# Reading a minibinder's interface with thiamine diphosphokinase

An aspartate sits between two tyrosines in a loop of thiamine diphosphokinase from the Terrabacteria group, offering a binder a negative charge flanked by aromatic rings. This enzyme is our target, and we compare variants of a 65-residue minibinder against it.

Target sequence: MFDKIKIVIGPNDYHFHRLYFEEVNEFIIGVDSGLEYLLDFHKDIDLAVGDFDSINPDTYNKIKGKCKKIIHLEKRKNKTDLAYALEYVYENYDYKQIEVYGGISGRIDHFIANLNLMKKYRFSLKDDYHYMFILNKGKHHIDNFKKYISFFAIEDVYDLQLKGFKYSLDNYYLSTSDSLSVSNEGSGDLSFSKGKLLVIMSEDQRVGDKQ

Starting binder: MSFLDRFDEDEMAQAREIARRHYRRHGGEGIEALAARLRQYFSQDDASEEDYKILAREVLREVMQ

Modelled complex:
């Protein structure tokens, strides 16, 4: 059983070296151009997933030398390459957590697809400025390590309680059409009795990082 | 109150789906792995891995029928 499965995806619009820290009992997956980050970091790769039709041939040879297993995807698939990787992990490995690097910036339609995958597989998604995940009902402690924290109902949320954050809520009904639960701050405890809650930790984009 | 009483029918259906996928790899074995998967999916801070073994045994038993 792995403590963490870490999936690194493209496009290369984030600073992987600022986000990644080596941990014991991790399993490293590179998807498409996300493999370039892992090679640049000199990281051994447990699984490589992609169609590899647009990859530099020299880079592909490095992947073969650094990777324990390679899955070649067909070019005309009905799934994103991340979706395939997540399904493969779900079917083939035991794990405590999944972390996905990238897939937030750039094309917003890709982000929406990744958000839908979070509903099914429950993973955290992160880049330079964001860390996000979906919670089921119950009690949760949240250690916010960014400036803001925002809460969105993916399915209508009942009896939402927020304690310890800058702004409190008590038995609040948060509908999927509500846009009012943004830009809270700090860490705290939350609970709710029904629904699905998207949690997004965020910070302002630094001018020097924008490409 | 049983730990199972925390889960409505939609949540039990999701737990069974997780258990069916587990069954394909492990058969009726690996309760700790299934419990960890269920804990990761449902992620309730006031529930232990031992609590999730209760859910794991129930849904695995149902899948094996």

The aspartate is the target's D94. Binder helices 1 and 2 meet the surface around it, while the loop after helix 2 runs beside the target's K139–H141 strand. All structures and effects on binding here are a model's predictions, presumably reasonable but not measured. Each trial mutates the reference, meaning the best design so far.

## Trial 1: D45Y

Q: Can you say whether D45Y raises predicted binding?

A: It doesn't; it lowers it sharply. In the binder's loop, D45 lies against target K139 and H140 and hydrogen-bonds to the backbone of K139 and H141. The tyrosine variant cannot be placed with confidence, perhaps because the ring is too bulky so near the strand.

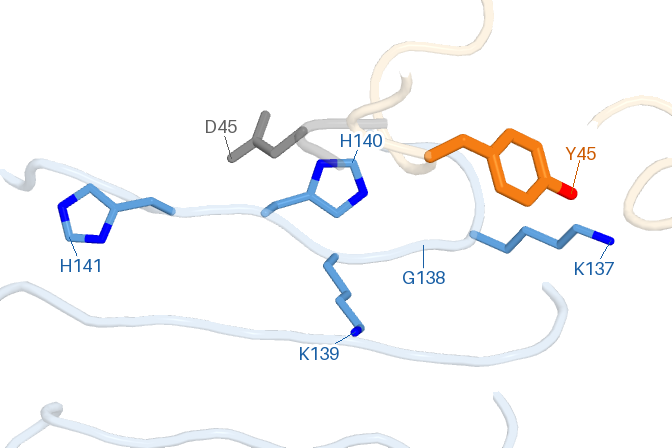
D45Y laid onto the reference pose, with the old side chain gray, the new one orange and target residues K137–H141 blue. These views use one predicted model apiece and draw its polar contacts as dashes; a bond that most other predictions lack is treated as absent in the text.

## Trial 2: R37L

Q: Does R37L weaken the modelled interaction between binder and target?

A: Yes, it weakens it. R37, on binder helix 2, hydrogen-bonds to the backbone of target Y90 and Y93 and rests against Y90 and Y95. Leucine's side chain cannot donate hydrogen bonds, which may be why no reliable pose emerges.

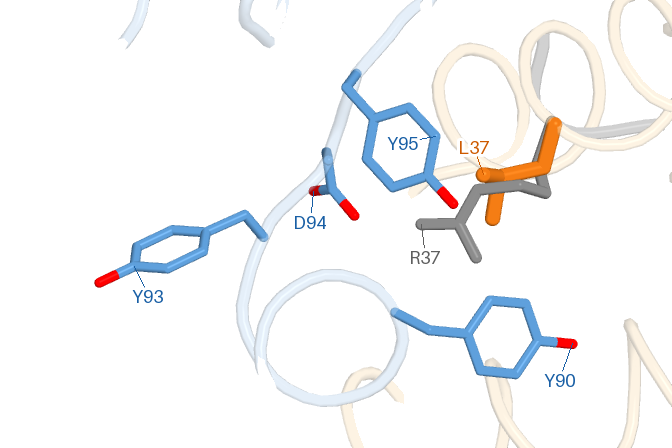
R37L beside target Y90, Y93, D94 and Y95.

## Trial 3: R37K

Q: What's the verdict on R37K?

A: Favourable: predicted binding improves greatly. Lysine gives up arginine's contacts with target Y90, keeps those with Y93 and Y95, and adds a salt bridge to D94. Elsewhere, binder D46 gains a salt bridge to target K139, while binder R25 and S43 lose hydrogen bonds. Taken with leucine, this suggests that the position suits a positive charge placed to meet D94. R37K enters the reference.

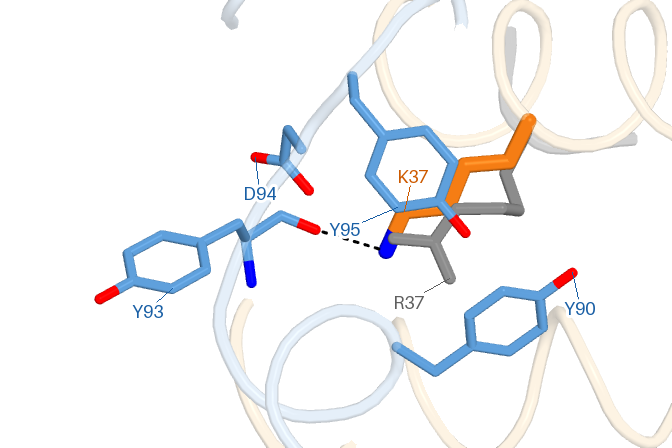
R37K among target Y90, Y93, D94 and Y95.

## Trial 4: Q44W

Q: How does Q44W alter the way the binder recognises the target?

A: Predicted recognition becomes far worse. Q44, in the binder's loop, lies against target G138, and with tryptophan the model finds no convincing arrangement. Touching glycine means approaching the main chain, which may leave little room for a large ring.

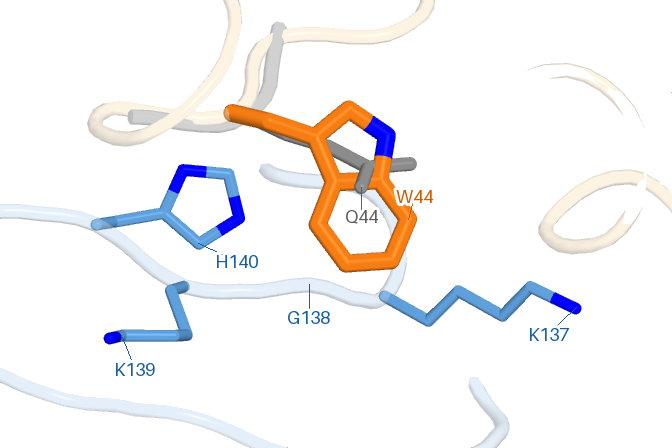
Q44W near target K137, G138, K139 and H140.

## Trial 5: Q44Y

Q: Would you expect Q44Y to raise binding?

A: In the model it doesn't; binding drops steeply. Tyrosine is smaller than tryptophan, yet this variant also lacks a dependable pose. Both results suggest that flexible glutamine fits against target G138 better than a rigid aromatic does.

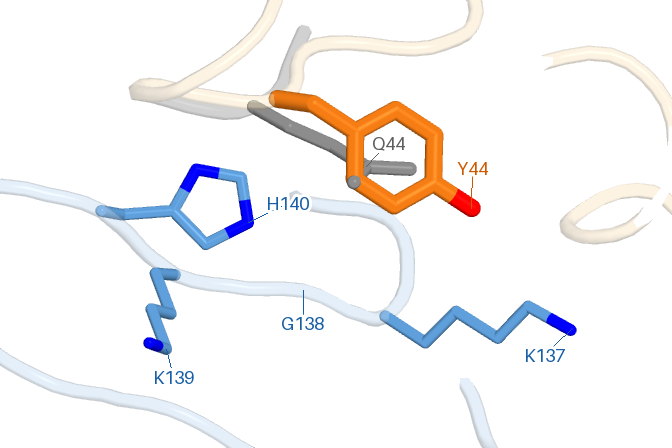
Q44Y near target K137, G138, K139 and H140.

## Trial 6: Y41M

Q: Does Y41M weaken the predicted interaction?

A: Yes, the interaction loosens. On binder helix 2, methionine leans on target R122 as tyrosine does. Other contacts shift: binder Q40 trades target K96 for Y95, binder K37 gains a bond to the target's Y90 backbone, and binder D46 loses its salt bridge to target K139. An aromatic ring may be the better partner for arginine's flat, charged group.

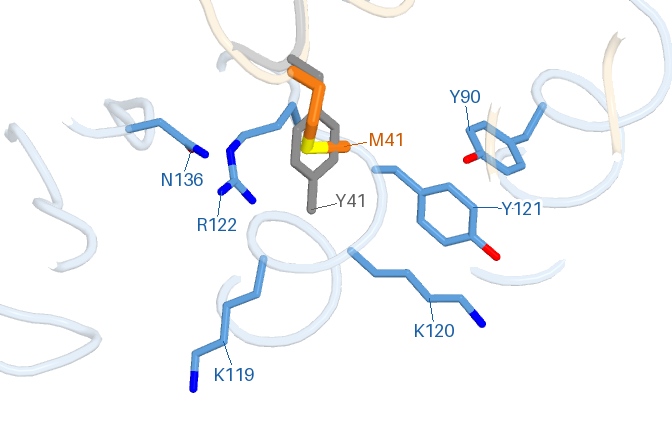
Y41M with target Y90, K119–R122 and N136.

## Trial 7: D45Y

Q: What's the verdict on D45Y now that the reference carries R37K?

A: Unfavourable, with much weaker predicted binding. Binder D45 here touches target K139, H140 and H141, and tyrosine again leaves the placement uncertain. Seeing this in both backgrounds points to a local problem beside the strand.

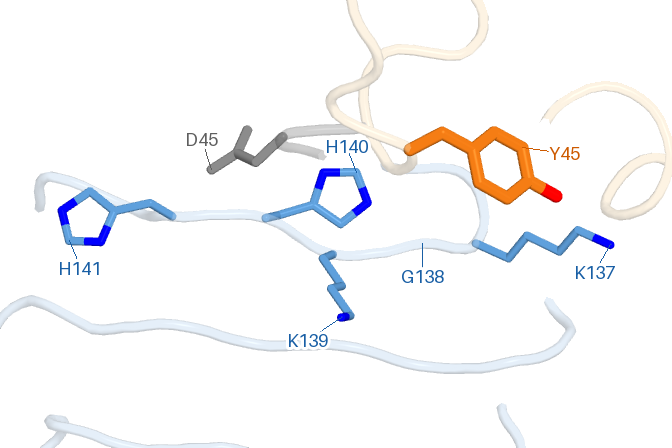
D45Y laid onto the reference pose beside target K137–H141.

## Trial 8: S43D

Q: How does S43D change recognition of the target?

A: Computed recognition worsens greatly. S43, in the binder's loop, only grazes target L135, K137 and H140, and the aspartate variant has no trustworthy pose. Such light contacts explain little, though a charge beside hydrophobic L135 could be costly.

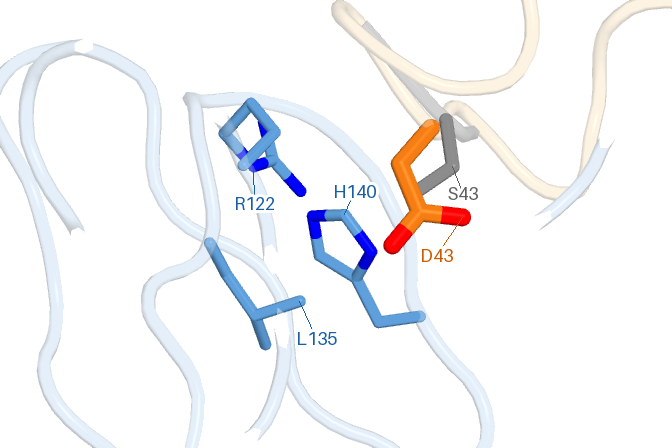
S43D with target R122, L135 and H140.

## Trial 9: R25Q

Q: Can you say whether R25Q raises predicted binding?

A: It doesn't; it lowers it by a wide margin. From binder helix 1, R25 lies along target N92 and Y93, bonds to the N92 backbone and forms a salt bridge with D94. Glutamine is shorter and neutral, so it cannot supply that bridge, a plausible reason the model cannot settle on a complex.

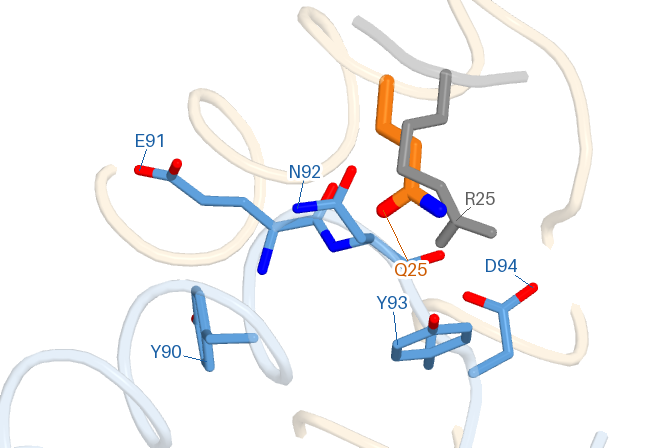
R25Q facing target Y90–D94.

## Trial 10: Q40N

Q: Does Q40N weaken the interaction between binder and target?

A: No, the predicted interaction tightens. On binder helix 2, asparagine keeps glutamine's contact with target K96 and its hydrogen bond to the R122 backbone. Among other shifts, binder S43 regains a backbone hydrogen bond to target H140, and binder K37 loses its bond to target Y93. The shorter amide may seat the helix better, but the contacts give no clear explanation. The reference becomes R37K/Q40N.

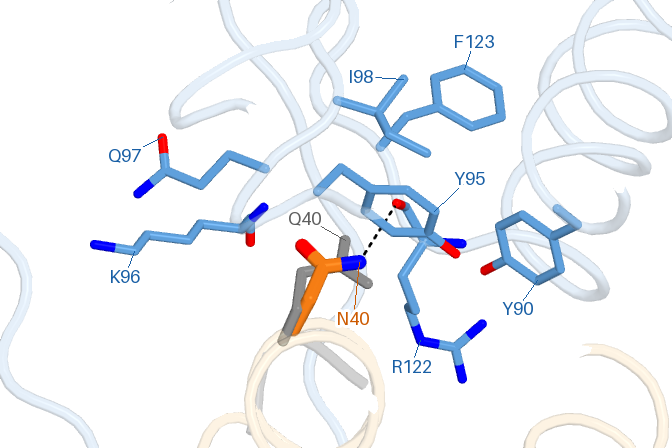
Q40N with target Y90, Y95–I98, R122 and F123.

## Trial 11: R25Y

Q: What's the verdict on R25Y?

A: Unfavourable: modelled binding is far weaker. In this reference, binder R25 bonds to the backbone of target E91, N92 and Y93 and pairs with D94. Tyrosine merely rests against E91, and binder R21 loses a salt bridge to target E87. As with glutamine, the likely problem is losing arginine's charge and its hydrogen bonds to the loop.

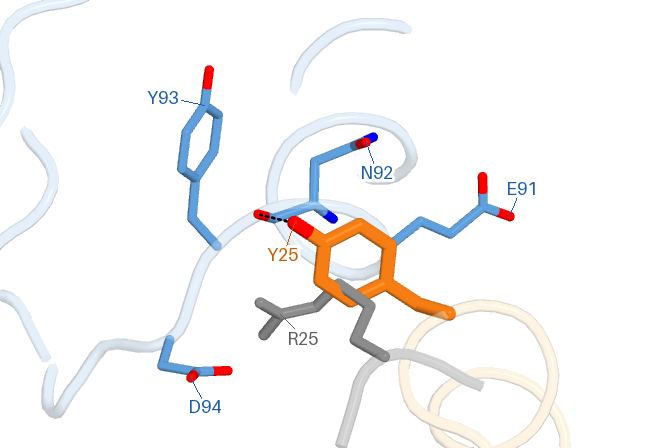
R25Y facing target E91–D94.

## Trial 12: H22N

Q: How does H22N alter the way the binder recognises the target?

A: Predicted recognition deteriorates sharply. At this position on binder helix 1, histidine and asparagine both just brush target D94, and binder K37 even recovers its bond to the target's Y93 backbone. The contacts do not explain the result.

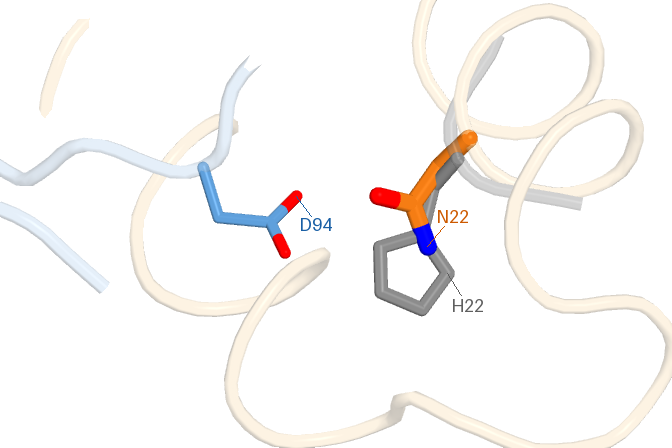
H22N near target D94.

## Trial 13: A33R

Q: Does A33R raise computed binding?

A: It doesn't; binding falls a long way. A33, on binder helix 2, sits against target D94. Arginine offers a complementary charge, but the variant cannot be positioned reliably. A space that suits a methyl group is probably too tight for it.

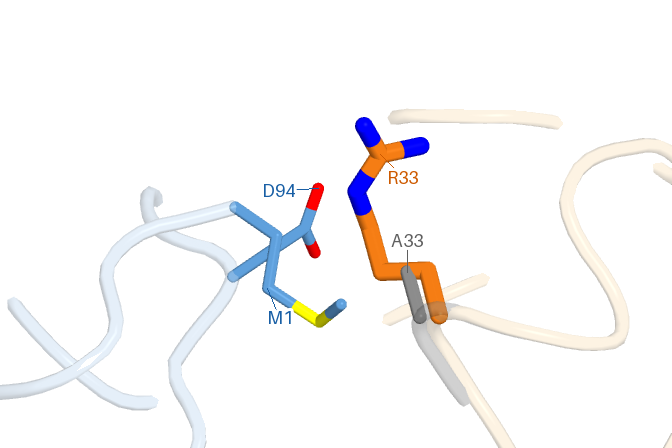
A33R laid onto the reference pose beside target M1 and D94.

## Trial 14: F42I

Q: Does F42I weaken the modelled interaction?

A: Yes, severely. F42, on binder helix 2, presses against target N136, whereas the isoleucine variant's pose is in doubt. Both side chains are hydrophobic, so shape may be what matters: branched isoleucine cannot reproduce a broad, flat ring.

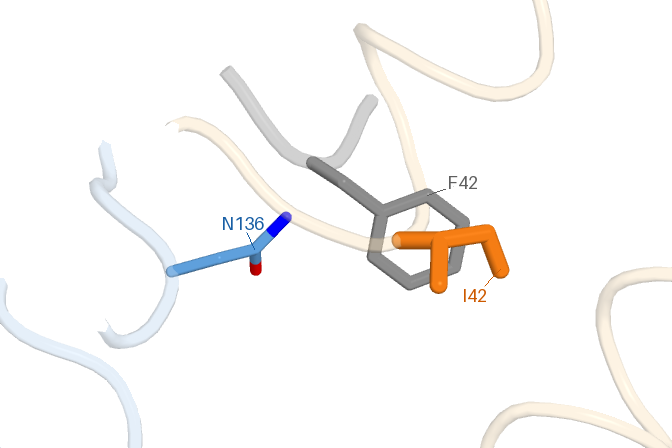
F42I beside target N136.

## Trial 15: D45S

Q: What's the verdict on D45S?

A: Favourable: predicted binding improves. Serine preserves the binder loop's main-chain pairing with target K139 and its contact with H140, and it bonds to the backbone of K139 and H140 in place of H141. Binder D8 also gains a salt bridge to target K137. Alongside the tyrosine trials, this suggests that a small polar group fits best here and needs no charge. D45S joins the reference.

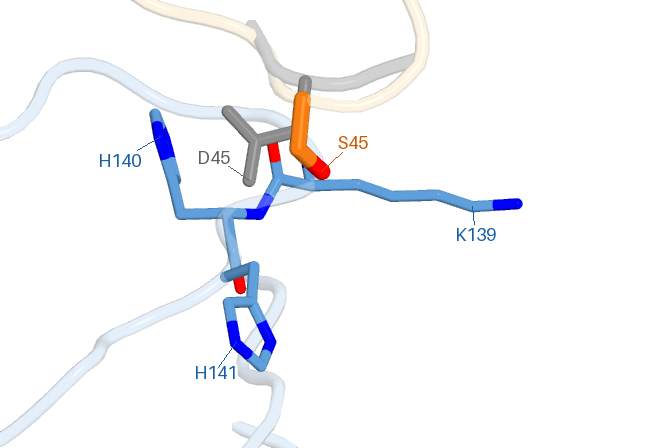
D45S beside target K139, H140 and H141.

## R37K/Q40N/D45S

The best design of the series carries R37K/Q40N/D45S. It is predicted to bind far better than the start, and its interface is modelled with confidence.

Final binder: MSFLDRFDEDEMAQAREIARRHYRRHGGEGIEALAAKLRNYFSQSDASEEDYKILAREVLREVMQ

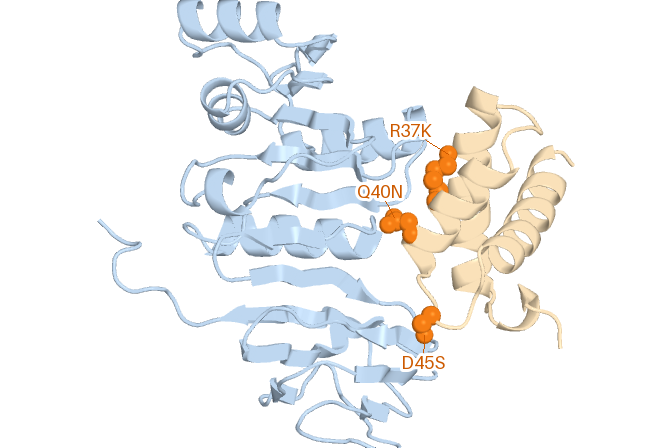
The whole final complex, with the target pale blue, the binder pale orange and the side chains changed by R37K/Q40N/D45S as orange spheres.

So what does this target want? Around its D94, the predictions favour positive side chains of suitable reach: arginine at binder position 25 and lysine at 37, with a small alanine at 33. Binder R21 and R24 also pair with target E91, though no trial tests them. Near target R122 and N136, the preference is for a short amide at binder position 40 and aromatic rings at 41 and 42. Along the target's G138–H141 stretch, it is for neutral polar binder residues: serine at 43 and 45, and glutamine at 44.

In the binder, the predictions argue against aromatics at 44 or 45, aspartate at 43, arginine at 33, and removing the charge at 25 or 37. They also favour keeping the binder's H22, even though it has so little contact with the target.